A nanobody against a T9SS type A sorting domain

The target is a T9SS type A sorting domain-containing protein from an Ignavibacteria bacterium, possibly just one domain of it.

Target sequence: MSVDEHSIAASPLPTLRLLPNPATGSVRVETGGAEIATVNVVDILGKVLDVPRSGATLDTSMLPAGMYVVMARVNNAVMSAMLMICNP

The binder is a nanobody, numbered sequentially along its chain rather than by an antibody convention.

Starting sequence: QVQLVESGGGSVQAGGSLRLSCAASGNISRYILMGWFRQGPGKEREGVASILIFNGNTYYTDSVKGRFTISQDNAKNTIYLQMNSLKPEDTAMYFCAGIRYDTDPSPNFGARHYWGRGTQVTVSS

A model of the two together, with the target as the first chain:
């Protein structure tokens, strides 16, 4: 029996909730109130980017349109998600 | 200590092919994103190709699309770069890199880059 539907719902890392996604100038990391210890943004070719953060909100206004990986430590969990940046 | 070891570089004529390998010294599933960077003479290091380890999705810089293919072999903890239709402009030191989120308890830890020592690719006309 396939486990594909459980695998589709979960990656090897817990999925970070990002809103909006796609984003045009900012994105909020939704944690239900859990504290965000660190956030890193990486372009899709592997370059770590310095993205300004205020609390749960990332300022993505300087990012070129494209695909990115966002990684965060929330409580004791390392979480990640793909982020799409679109031009307005 | 985490190690990434490249192999497979060398000299070829334009139009030729090479396959680079990058073996990780640990379980490759610890990486979120792995890939290849290159640095040509007098140029800045640039990203070439990457792969999301958990799902196998691949990404390429425009100048190599259709010619280069990145892949992974989880059983061997290795990623590969198949380089076809090589051009003199592809001459560079090629570096394997991996990005993972370390579970160090420090409140300031984050994503970390791990780099190989590089392997030279030289394409003659």
């Amino acid at each position: 029996m396939s486990v594909d539907e459980h695998s589709i719902a979960a990656s090897p890392l817990p999925t970070l909730r990002l809103l909006p996604n796609p984003a045009t100038g900012s994105v909020r990391v939704e944690t239900g109130g859990a504290e965000i210890a660190t956030v890193n943004v990486v372009d899709i070719l592997g370059k770590v980017l310095d993205v300004p953060r205020s609390g749960a909100t990332l300022d993505t206004s300087m990012l070129p349109a494209g695909m990115y990986v966002v990684m965060a430590r929330v409580n004791n969990a390392v979480m990640s998600a793909m982020l799409m940046i679109c031009n307005p | 200590q985490v190690q990434l070891v490249e192999s497979g570089g060398g000299s070829v004529q334009a139009g030729g092919s090479l396959r680079l390998s990058c073996a990780a010294s640990g379980n490759i599933s610890r990486y979120i994103l792995m890939g290849w960077f290159r640095q040509g003479p007098g140029k800045e290091r640039e990203g070439v190709a990457s792969i999301l380890i958990f799902n196998g999705n691949t990404y390429y810089t425009d100048s190599v699309k259709g010619r280069f293919t990145i892949s992974q072999d989880n059983a061997k903890n290795t990623i590969y770069l198949q380089m076809n239709s090589l051009k003199p402009e592809d001459t560079a030191m090629y570096f394997c890199a991996g990005i993972r989120y370390d579970t160090d308890p420090s409140p300031n830890f984050g994503a970390r880059h791990y780099w190989g020592r590089g392997t030279q690719v030289t394409v003659s006309s």

The target's site is largely made of strands, bearing V42, V48, V69, M71, V78 and M82 alongside polar T38, N40 and R73. A loop presents I44 and L45, followed by G46. Nothing here is measured: all structures and binding effects are model predictions.

At the outset, the binder's I32 and L33 in CDR1 touch target M71 and I44, while CDR2 meets I44, L45 and M82. CDR3 reaches T38, N40, M71, R73 and V78. Each step modifies the best design so far, the parent.

What does F109Y/H113L do in CDR3? Predicted affinity decreases. In the parent, F109 rests against target R73 and hydrogen-bonds to T38 through its backbone, while H113 grazes V48. The variant adds a hydroxyl to one ring and swaps the other for an aliphatic side chain. It cannot be placed reliably, so the cause stays open.

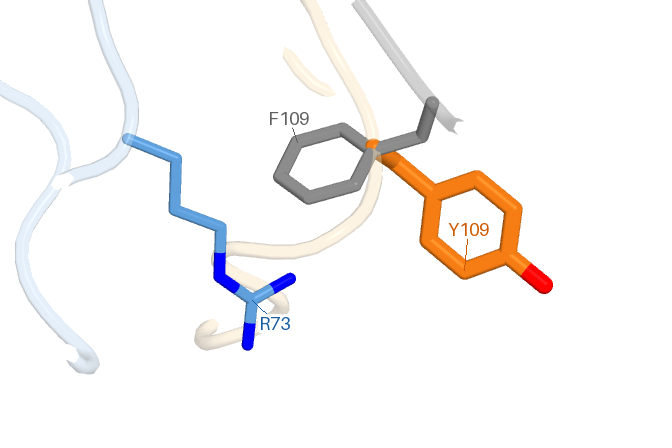
F109Y is laid onto the parent's pose beside target R73, with the old side chain gray, the new one orange and target residues blue, as in all close-ups. In every panel, a dashed line is a polar contact in that particular model; the text goes by what most predictions agree on, which may be fewer bonds.

How does L33V/Y101T fare, in CDR1 and CDR3? The calculation disfavors it. The binder's L33 lies against target I44, and Y101 against V78. The shorter, beta-branched replacements may not reach those hydrophobic partners, though no dependable pose confirms this.

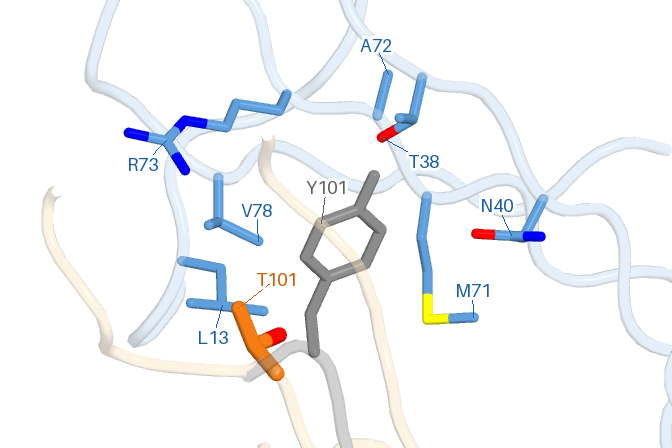
Y101T is overlaid on the parent's pose near target M71, R73 and V78.

What about two tryptophans, F109W/H113W? This variant scores below the parent. Larger rings take over the positions beside target R73 and V48. Crowding is conceivable, but the binding arrangement is too uncertain to tell.

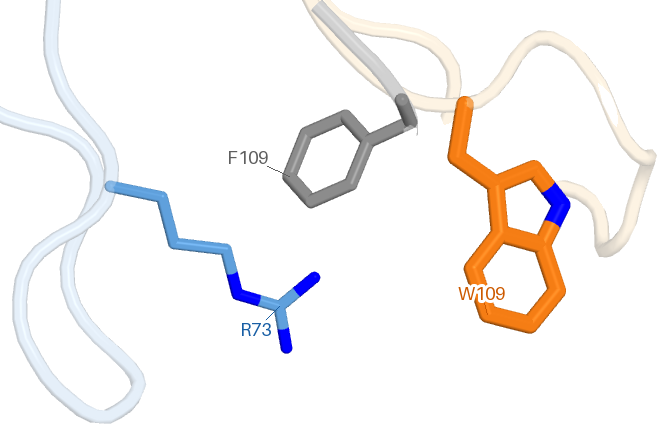
F109W is superimposed on the parent's pose beside target R73.

And S50D/I99Y/G110L, spanning CDR2 and CDR3? It is expected to be a weaker binder, and its placement is unresolved. The parent's S50 hydrogen-bonds to the target's I44 backbone, I99 contacts M71, and G110 brushes N40. Aspartate brings charge to a hydrophobic loop and the other replacements add bulk; any could be responsible.

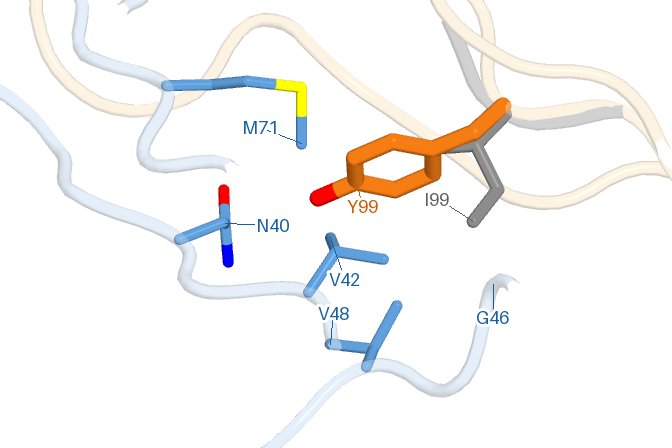
I99Y is laid onto the parent's pose near target V42, V48 and M71.

What follows from F109P/H113R? Predicted affinity increases, and this becomes the parent. Proline gives up the hydrogen bond to target T38 and only skims R73. R113, however, lies against V48 and hydrogen-bonds to the G46 backbone, while framework F37 gains contact with L45. Arginine's length and hydrogen-bond donors plausibly suit this exposed backbone, although proline may also help by stiffening CDR3.

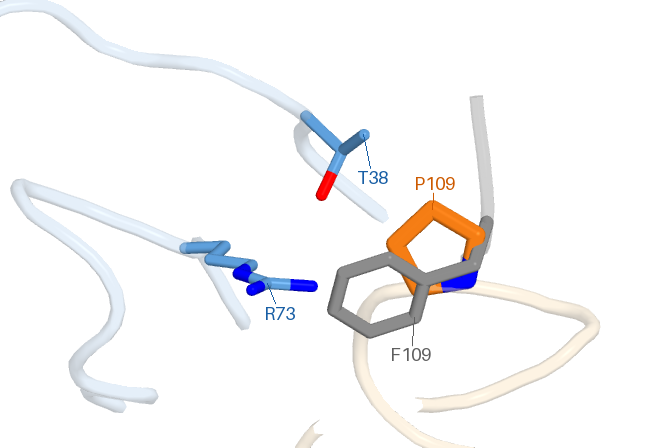
F109P is shown with target T38 and R73.

Does N27M/R30S in CDR1 make a difference? Predicted affinity is essentially unchanged, so the parent stays. Neither position holds a steady target contact before or after. Elsewhere, the binder's Y101 gains hydrogen bonds to target T38 and the R73 backbone and touches A72, but leaves L13, and F37 leaves L45. These changes may offset each other.

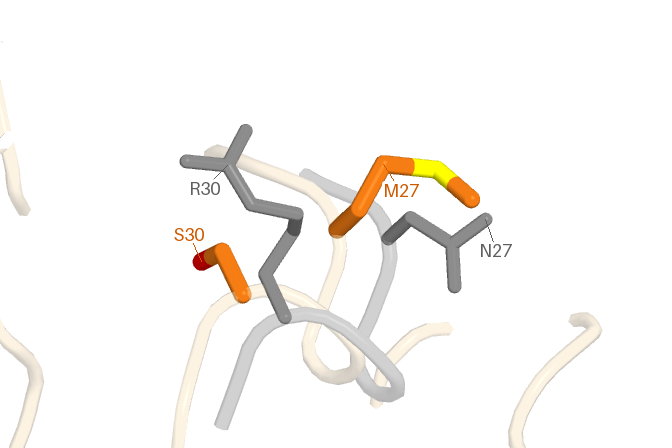
N27M/R30S is shown with no target residue close enough to draw.

What comes of L52I/I99V, in CDR2 and CDR3? The calculation favors it, and both replacements are carried forward. I52 keeps leucine's contact with target M82, while the smaller V99 trades M71 for V42 and G46. The pose shifts: the binder's F54 gains A81 and M82, and I32 gains V69, though F37 leaves G46 and S50 leaves L45. Compact, branched side chains may let the nanobody settle closer onto the hydrophobic strands.

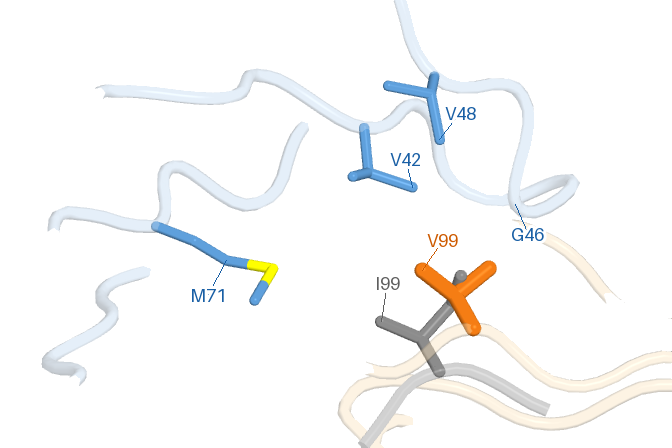
I99V is shown among target V42, G46, V48 and M71.

How does L33V/I52L compare? Predicted affinity decreases sharply. L33 sits against target I44 and G46, which valine hardly reaches. L52 still meets M82, but the binder's F54 trades A81 for P12, Y59 loses M67, and A111 loses V48. Lost reach at 33 is a plausible cause, though the altered branching at 52 may matter too.

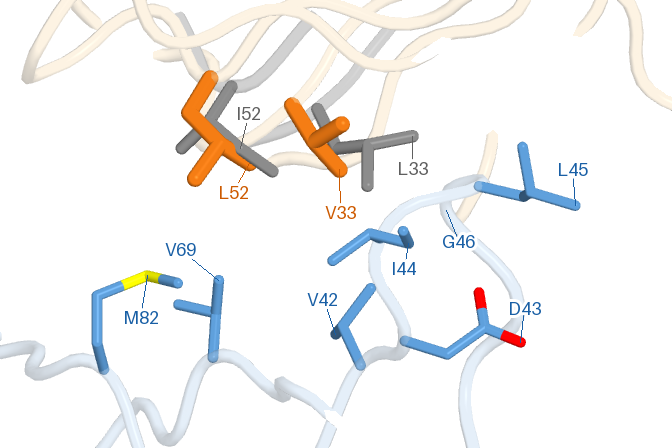
L33V/I52L is shown with target V42, I44, G46 and M82.

What happens with the prolines of L33P/R112P? The variant scores far below the parent and has no trustworthy pose. Leucine's contacts with target I44 and G46 are at stake, whereas R112 only grazes V48. Proline restricts the backbone and removes its amide hydrogen, so either CDR could be distorted.

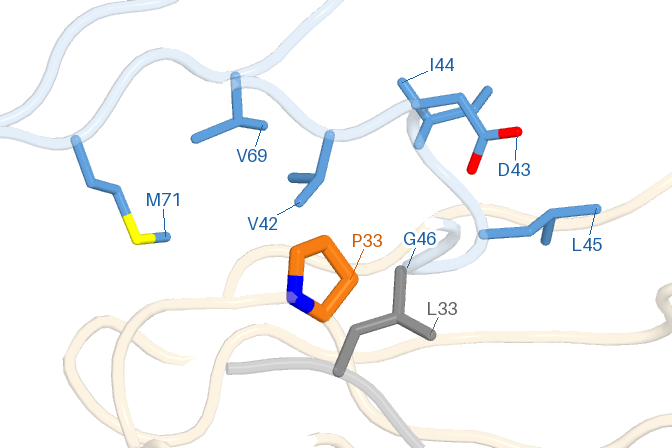
L33P is shown near target V42, I44 and G46.

And I32L/S50T/P105S, with a replacement in each CDR? It is expected to enhance affinity and becomes the parent. L32 retains target V69 and M71, T50 retains the hydrogen bond to the I44 backbone, and position 105 remains without a steady contact. The pose moves, bringing the binder's F54 onto V69 and A111 off V48. A closer hydrophobic fit may explain the gain, but no single replacement can be credited.

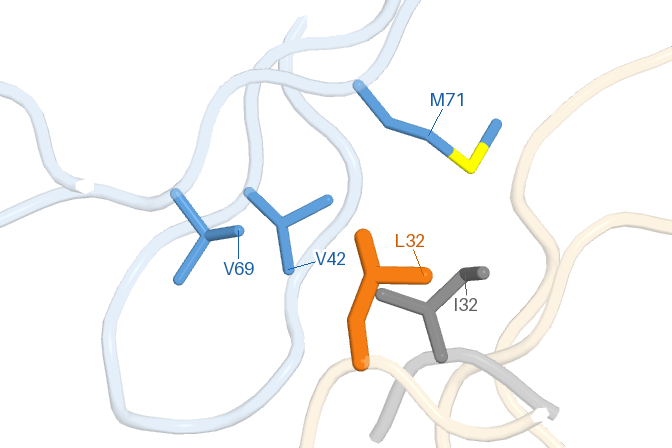
I32L is shown against target V42, V69 and M71.

What if I52L/V99I restores two original residues? Predicted affinity falls steeply, and the binder can no longer be positioned with confidence. The parent's I52 meets target M82, and V99 meets V42 and G46. Since glycine allows a close approach, an extra carbon at 99 may be hard to accommodate. This reversal supports the I52 and V99 pair without separating them.

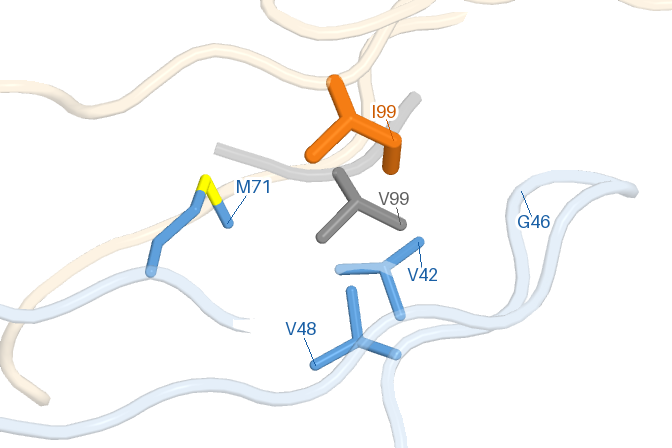
V99I is shown among target V42, G46, V48 and M71.

What is the effect of F54S/R112M? It is expected to reduce affinity. The ring of F54 in CDR2 covers target V69, S80, A81 and M82, whereas serine makes no lasting contact. M112 also loses arginine's faint touch on V48, and the nanobody adopts a different pose. Removing the ring from a mostly nonpolar patch is the likelier explanation.

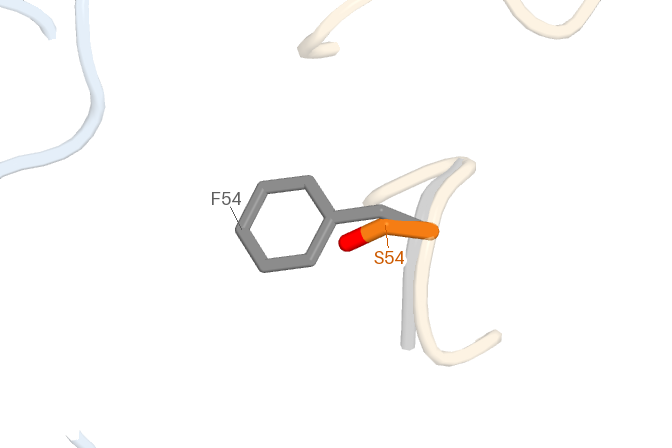
F54S is shown with the old binder laid onto the new pose and no target residue close enough to draw.

Where does I53L/R113N land? The calculation strongly disfavors it and yields no reliable pose. I53 in CDR2 has no steady target contact, but R113 now lies on G46 and hydrogen-bonds to the L45 backbone. Asparagine may be too short to do the same, although an indirect effect of L53 remains possible.

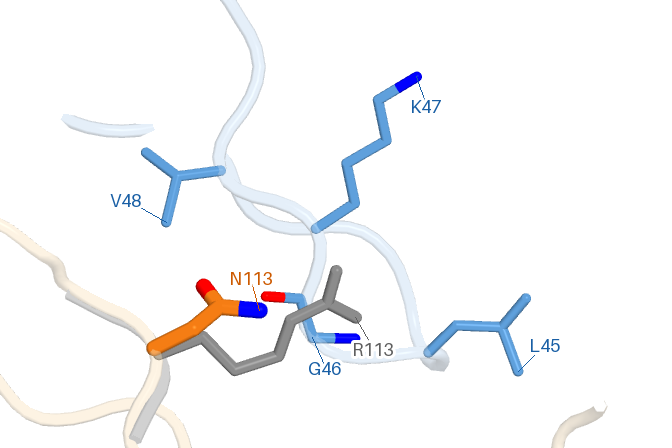
R113N is overlaid on the parent's pose near target L45, G46, K47 and V48.

What does N27M/R30S do on the present parent? It scores above it, and both replacements are kept. M27 still has no steady contact, S30 now just brushes target L13, and the binder's L32 gains V42. The contacts explain little, though CDR1 may sit differently. The same pair was neutral earlier, so its predicted value depends on the surrounding design.

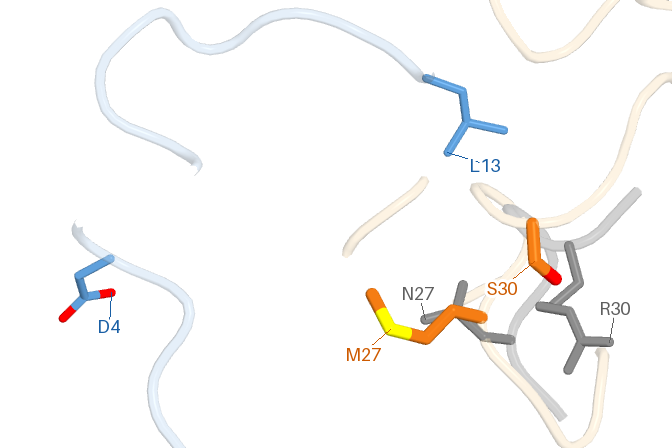
N27M/R30S is shown with target D4 and L13.

How about V99I/P109F in CDR3? A much weaker binder is expected, with no convincing pose. Isoleucine enlarges the side chain facing target V42 and G46, and phenylalanine replaces a proline that only skims T38. Both variants restoring I99 fare badly in the calculation, which suggests a tight space here, though neither isolates it.

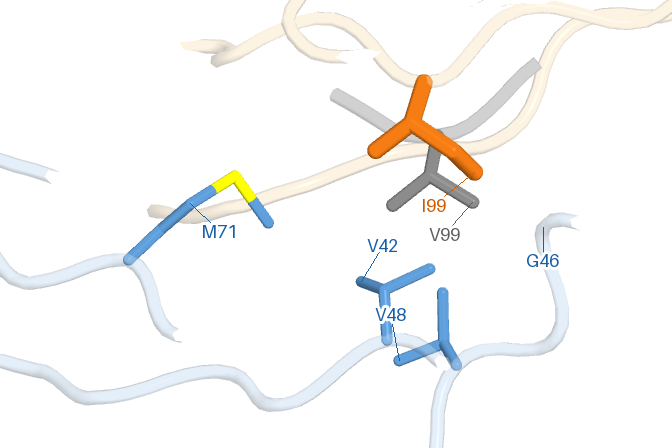
V99I is shown beside target V42, G46, V48 and M71.

What results from F54Y/T103L? Predicted affinity decreases. Y54 keeps target A81 and M82, adds P12 and hydrogen-bonds to the M82 backbone, but gives up V69 and S80. The binder's L33 gains I44, and position 103 in CDR3 grazes R73 either way. The new hydrogen bond may not repay moving the ring off V69, though L103 could contribute.

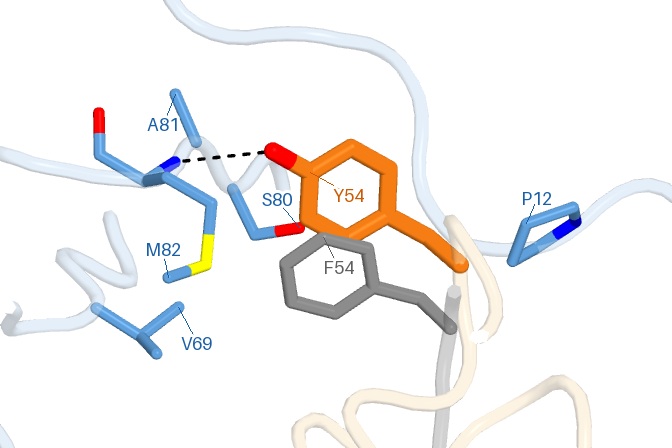
F54Y is shown with target P12, V69, S80, A81 and M82.

The best design overall carries N27M/R30S/I32L/S50T/L52I/I99V/P105S/F109P/H113R. It scores far above the start, and its interface is predicted with confidence.

Final sequence: QVQLVESGGGSVQAGGSLRLSCAASGMISSYLLMGWFRQGPGKEREGVATIIIFNGNTYYTDSVKGRFTISQDNAKNTIYLQMNSLKPEDTAMYFCAGVRYDTDSSPNPGARRYWGRGTQVTVSS

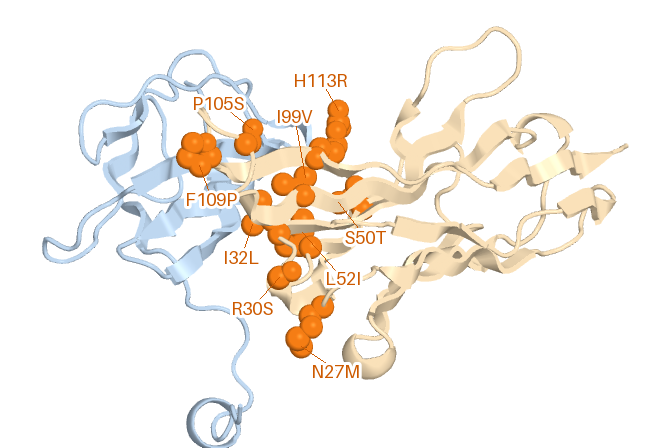
The final complex shows the target in pale blue and the binder in pale orange, with side chains that differ from the start as orange spheres.

What, then, does this target want? The predictions favor closely fitted hydrophobic side chains across its strands: the binder's L32 on target V42, V69 and M71, I52 on M82, and a small V99 on V42 and G46. They favor aromatic rings to either side, with F54 over V69 and S80 to M82, and Y101 on M71, R73 and V78.

Around target I44 to G46, they favor nonpolar contact from L33, F37 and Y59, together with hydrogen bonds to the target's backbone from a small hydroxyl-bearing T50 and a long R113. The binder's A111 adds a backbone hydrogen bond to target N40.

The calculation disfavors variants that shorten 33 or 101, enlarge 99, restore leucine at 52, put aspartate at 50 or serine or tyrosine at 54, or trade R113 for asparagine. Because these replacements all come in combinations, each warning is an inference about what this surface is predicted to tolerate.